Designing a minibinder against a bacterial glutaredoxin domain-containing protein

Target, a glutaredoxin domain-containing protein from bacteria: MAVKPAAQTTVNLYVVPDCPLCARARDWLDGHGISYVERDVANNFGALRRMYELTRQRLVPVFELDGRALVRPDDEALAELLL

Starting minibinder: MSRRQRPEYTELILETMRPAYERGGRDGMIEKIDRVLAAPENQDLTPEDIEIFREMKAALLAL

The two are predicted to dock like this:
């Protein structure tokens, strides 16, 4: 039972430009020392497709780890997924 | 799967493109489509996705 290297430790954050909720999401991840990859769904349409497949929604920010995704979560849900 | 999801995903693409239309109308949308298709981060689009953008551009050019 092998641990998936980057996928288990890498969070994907789906965002758009000029998004205050997305800025808060970045601050939360930075404050907890969590590494993440930011995906701009307004300009990266592969990321837009992936986000839609995960959530069936068009709302950002979306936090993803290993195919589990939270749309605009509160801090409790974030801690449960990521900590 | 791609066919059943195409109407819903096409709507998502259109919604994502709406700010370009609100800013610059037909020409703003055409410019955005060209930028999307040229952008390095979008070189992995499926042929189906590329066709959606090309069809949108063709429709806009016909206006």

All structures and binding effects described here are computed, not measured.

Variant 1. The binder changes L12M and D49K leave predicted binding about the same. Originally, L12 in helix 1 rests against the target's L48, Y52 and R58, and D49 in helix 3 forms a salt bridge with target R49. The variant adopts a different pose where neither new residue keeps a steady contact, so the contacts do not explain the tie. The starting design remains the parent sequence, which is replaced only when a variant improves on it.

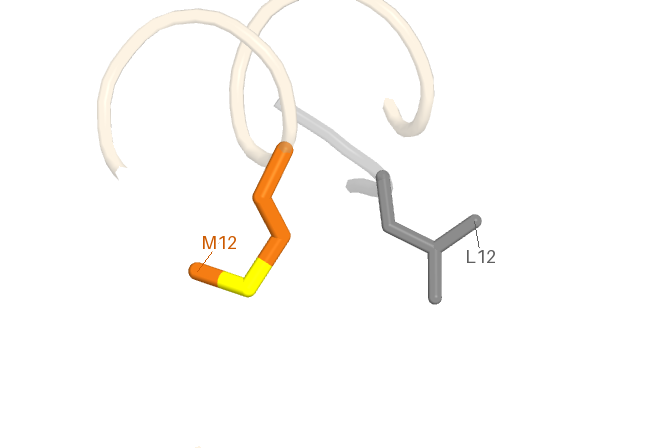
L12M with the old binder laid onto the new pose, old side chain gray and new orange; target residues, blue elsewhere, are too distant to draw. Throughout, dashed lines are the polar contacts of just the one model drawn; the text counts only contacts that most of the models share.

Variant 2. With E41L and D49H, predicted binding is weaker. In the parent sequence, loop residue E41 touches target N44 and D49 pairs with target R49. A mostly neutral histidine would be a poor partner for arginine, but the variant cannot be placed reliably, so this is an inference.

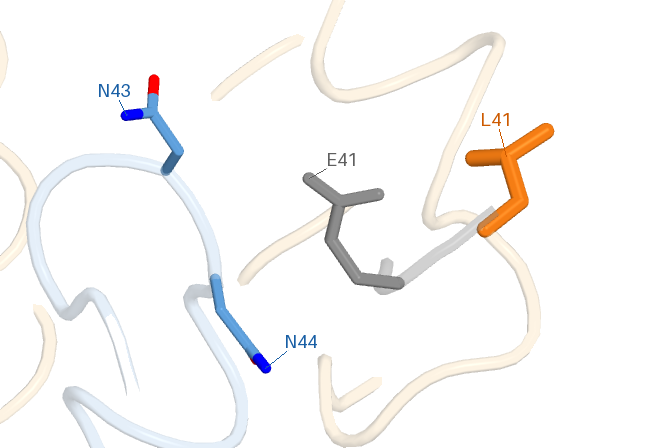
E41L overlaid on the earlier pose, beside target N43 and N44.

Variant 3. L12W together with F53L weakens predicted binding. The pair alters both the binder's contact with target L48, Y52 and R58 and its aromatic contact with target F45. No dependable pose emerges, and either change could be responsible.

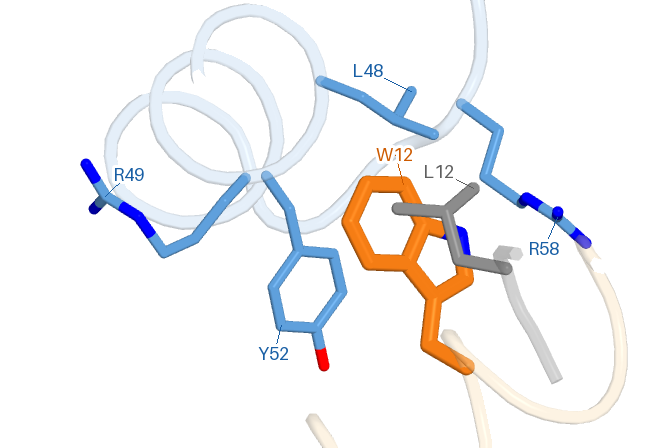
L12W with target L48, R49, Y52 and R58.

Variant 4. Predicted binding is weaker for I13D with E15W. The binder's I13 lies against target F45, and its E15 against target R58. The new arrangement is uncertain, but a carboxylate beside a phenyl ring is probably costly, as may be losing one near an arginine.

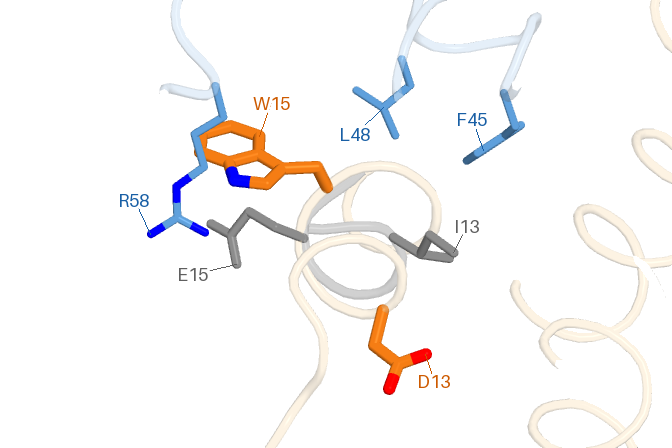
I13D and E15W on the earlier pose, with target F45, L48 and R58.

Variant 5. Combining L12Y and D49W gives weaker predicted binding. Tyrosine brings a polar hydroxyl to the leucine's site by target L48, and tryptophan cannot keep the salt bridge to target R49. Without a trustworthy pose, both explanations are tentative.

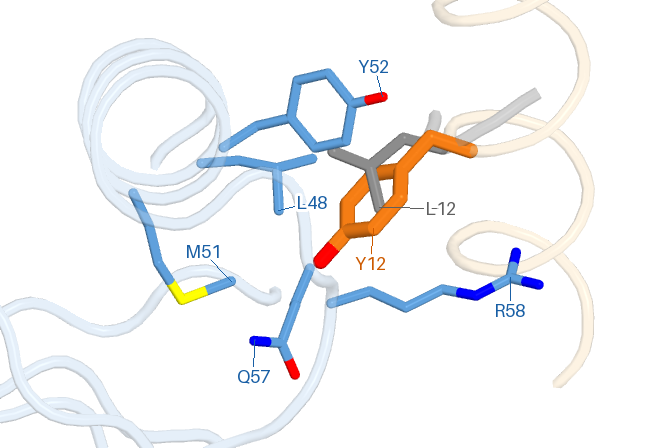
L12Y on the earlier pose, among target L48, M51, Y52, Q57 and R58.

Variant 6. Q5Y and E41N make predicted binding weaker. In the parent sequence Q5 has no steady partner and E41 only leans on target N44. The variant's placement is unresolved, and these contacts offer little explanation.

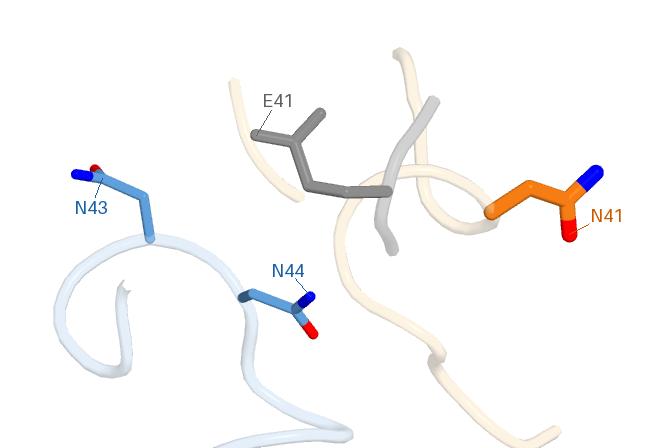
E41N on the earlier pose, near target N43 and N44.

Variant 7. For E41K plus N42E, predicted binding is weaker. This binder loop touches target N44 through E41 and hydrogen-bonds to the backbone of target N43 and F45 through N42. Changing the charge at both positions may unsettle it, though no reliable model shows how.

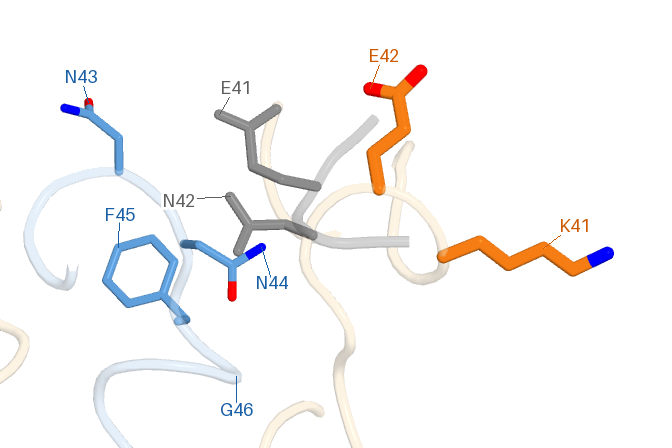
E41K and N42E with target N43, N44, F45 and G46.

Variant 8. Pairing L12M with E41R weakens predicted binding. A more flexible side chain replaces the leucine facing target L48, Y52 and R58, and the charge beside target N44 is reversed. The pose is uncertain, and the effects cannot be separated.

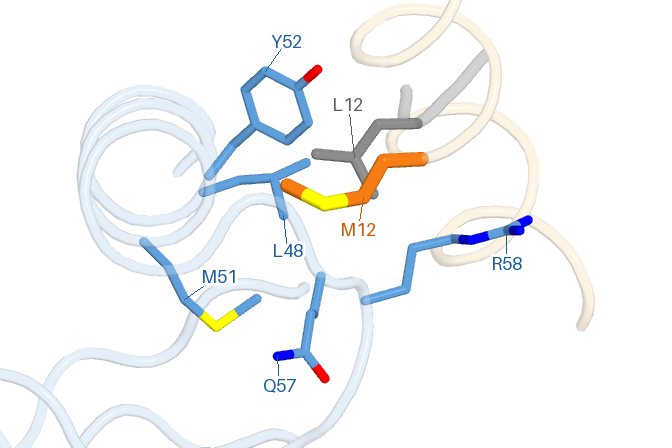
L12M with target L48, M51, Y52, Q57 and R58.

Variant 9. Y9V and V36I yield weaker predicted binding. Binder Y9 hydrogen-bonds to the backbone of target F45 and lies along target R49, while binder V36 touches F45. Valine lacks tyrosine's reach and hydroxyl, and isoleucine might crowd the ring, but there is no firm pose to check against.

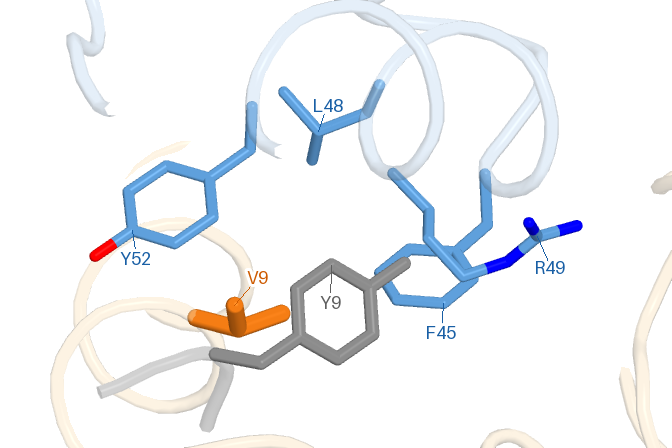
Y9V with target F45, L48, R49 and Y52.

Variant 10. Predicted binding weakens with L12A and D49G. The complex is poorly defined, but alanine would cover less of target L48 and Y52, while glycine gives up the salt bridge to target R49 and may loosen the binder's third helix.

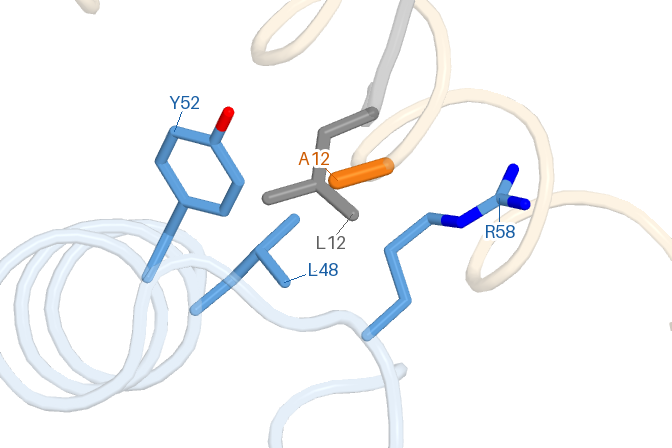
L12A with target L48, Y52 and R58.

Variant 11. With Y9W and N42I, predicted binding comes out weaker. Both original side chains hydrogen-bond to the target backbone, at F45 and, for the asparagine, N43. Losing those bonds could explain why the variant finds no convincing pose.

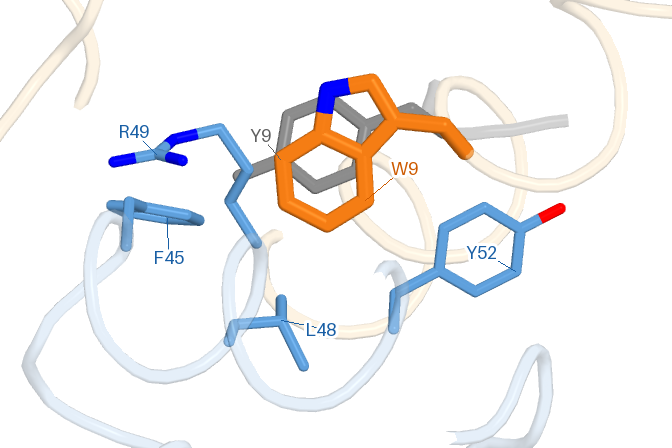
Y9W with target F45, L48, R49 and Y52.

Variant 12. L12D with F53I makes predicted binding far weaker. No reliable pose results. Plausibly, aspartate puts a charge against the nonpolar surface of target L48 and Y52, while isoleucine deprives target F45 of an aromatic partner.

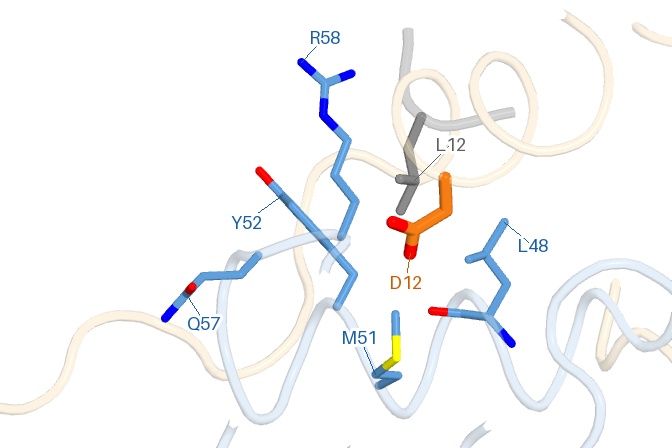
L12D on the earlier pose, among target L48, M51, Y52, Q57 and R58.

Variant 13. L12W with E48I makes predicted binding far stronger. Binder W12 keeps the leucine's contacts with target L48, Y52 and R58 and extends to M51, R56 and Q57, suggesting that the broad indole fills this site better. Binder I48 only grazes target R49, whereas E48 had no steady partner. Binder Q5 also engages target Y52, although binder T16 loses target L48 and binder K32 loses its hydrogen bond to target A42. This becomes the parent sequence. The contrast with variant 3 hints that F53L was the liability there.

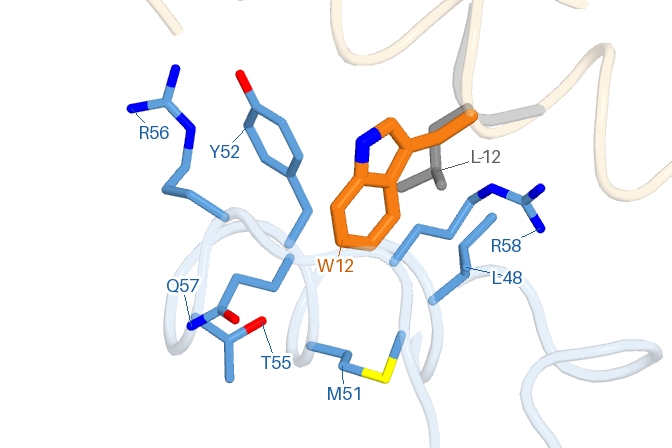
L12W with target L48, M51, Y52, T55, R56, Q57 and R58.

Variant 14. The reversion W12L, made alone, leaves predicted binding far weaker. Leucine reaches only target L48, Y52 and R58, and binder Y9 loses both its contact with target L48 and its hydrogen bond to the target's F45 backbone. Because binder I48 is still present, this isolates the tryptophan as a major contributor, and W12 stays.

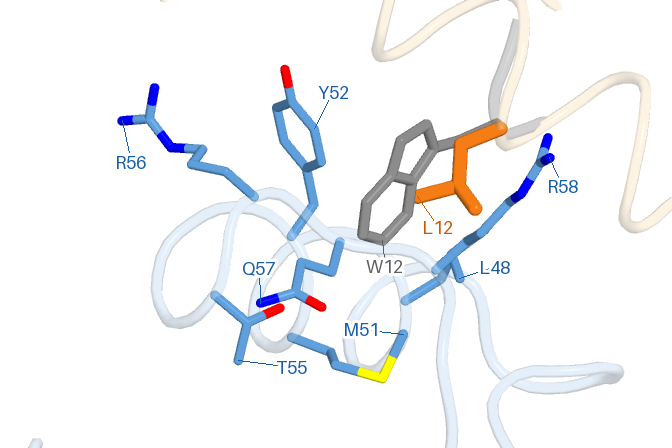
W12L with target L48, M51, Y52, T55, R56, Q57 and R58.

Variant 15. Predicted binding is stronger with the loop changes D44N and T46I. Binder position 44 has no steady contact before or after. Binder I46 still lies against target R49 but lacks threonine's hydrogen bond to it, and binder Y9 loses target L48. The contacts do not explain the gain, though isoleucine may suit the arginine's aliphatic stem. Both changes enter the parent sequence.

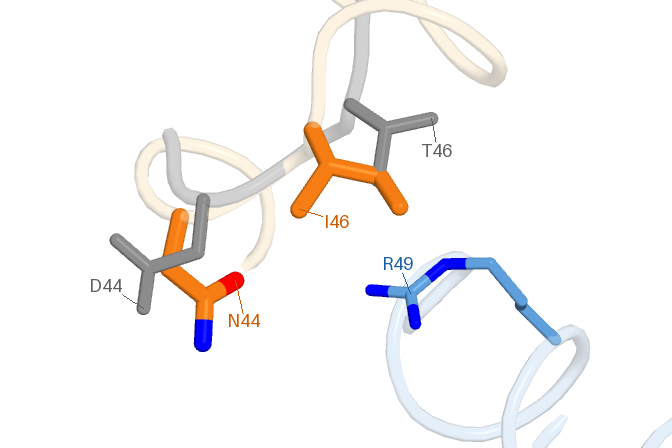
D44N and T46I with target R49.

Variant 16. On its own, Y9W gives far weaker predicted binding. Tryptophan keeps the tyrosine's contacts with target R49 and Y52 and adds L48, but the binder's M1 and Q5 both let go of Y52. The larger ring seems to gain local contact at the expense of the binder's N-terminus. Y9 is retained.

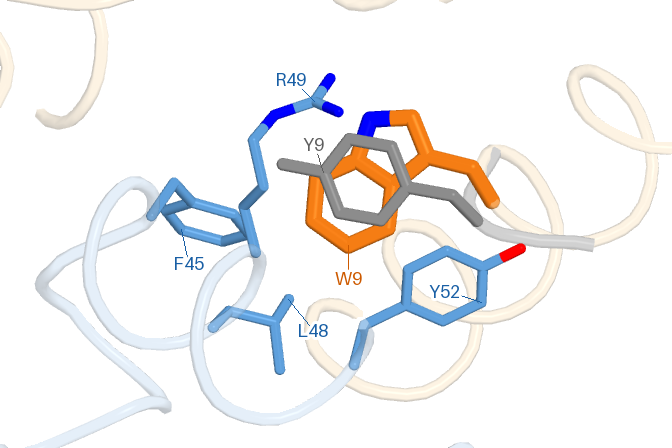
Y9W beside target F45, L48, R49 and Y52.

Variant 17. Q5D and L45A greatly weaken predicted binding. Binder D5 forms a salt bridge with target R56 but gives up the glutamine's contacts with Y52, while binder A45 still touches target F45. Binder E8 also loses Y52, and W12 loses R56. New contacts from the binder's Y9, I13 and T16 to target R49, L48 and R58, respectively, apparently cannot compensate. Neither change is kept.

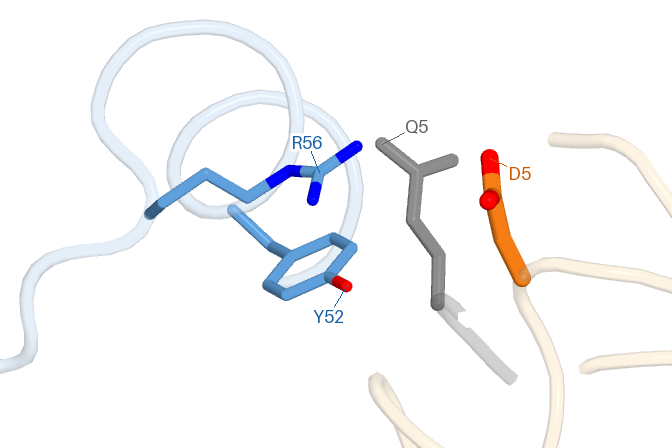
Q5D with target Y52 and R56.

Variant 18. For Y9F with W12L, predicted binding is weaker. Binder F9 retains target R49 and Y52 and adds L48, but L12 falls short of target M51, R56 and Q57, and binder M1 and Q5 release Y52. Binder T16 and K32 recover their original contacts with target L48 and A42. Variant 14 points to the leucine as the likely cause, leaving phenylalanine's effect unknown. The parent sequence stands.

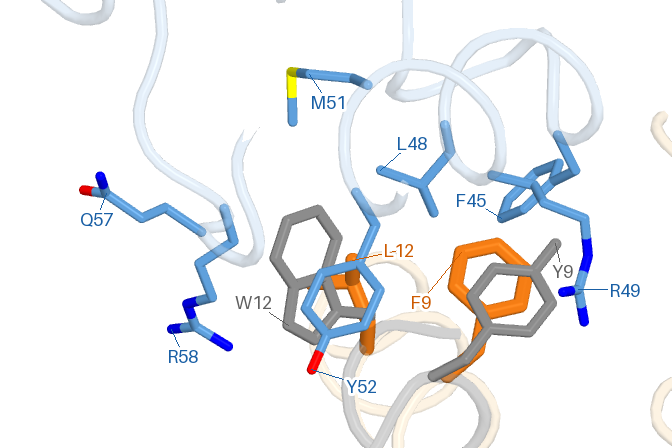
Y9F and W12L with target F45, L48, R49, M51, Y52, Q57 and R58.

Variant 19. N42E alone strengthens predicted binding. The asparagine's hydrogen bonds to the backbone of target N43 and F45 give way to a bond from the backbone of binder E42 to target N44. Binder Q43 takes over the old bonds and adds a backbone-to-backbone bond with target G46, while binder L45 leaves F45. The benefit probably comes from this loop rearrangement. Variant 7 carried the same change, but alongside E41K and in an earlier background. N42E is kept.

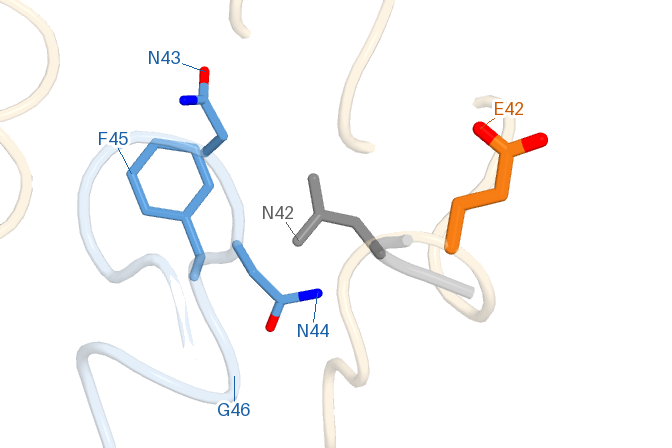
N42E with target N43, N44, F45 and G46.

The best design is variant 19, carrying L12W, N42E, D44N, T46I and E48I. Its interface is modelled with confidence, and its predicted binding is far stronger than that of the starting design.

Final sequence: MSRRQRPEYTEWILETMRPAYERGGRDGMIEKIDRVLAAPEEQNLIPIDIEIFREMKAALLAL

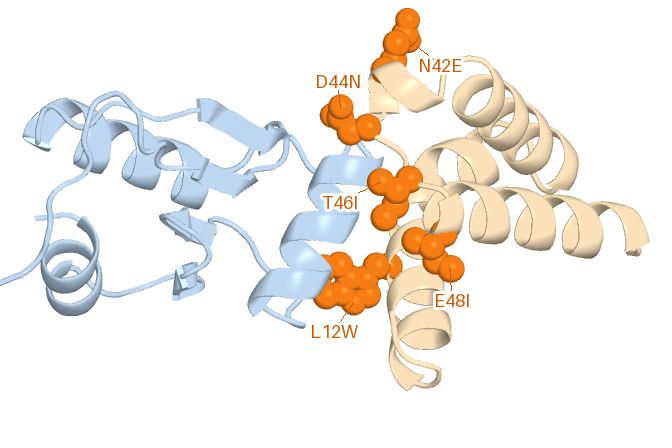
The final complex, target pale blue and binder pale orange, with side chains that differ from the start as orange spheres.

Against this target, the predictions most clearly favor tryptophan at binder position 12, spanning target L48, M51, Y52 and the R56 to R58 loop. Next to it, they favor keeping target Y52 surrounded by the binder's M1, Q5, E8 and Y9, with E8 also pairing with target R56. Target F45 sits in a largely nonpolar cradle of binder I13, T16, M17, K32, V36 and F53. The target backbone from N43 to G46 suits a hydrogen-bonding loop, here the binder's E42 and Q43, while target R49 is met by a nonpolar I46 and an acidic D49.

The clearest things to avoid are shrinking binder W12 to leucine and enlarging Y9 to tryptophan. Aspartate at binder positions 5, 12 or 13, an aliphatic replacement for F53 and removal of the acid at 49 also look unhelpful, though each was seen only alongside another change. Throughout, a new contact has to be weighed against what its neighbors lose, especially around target Y52.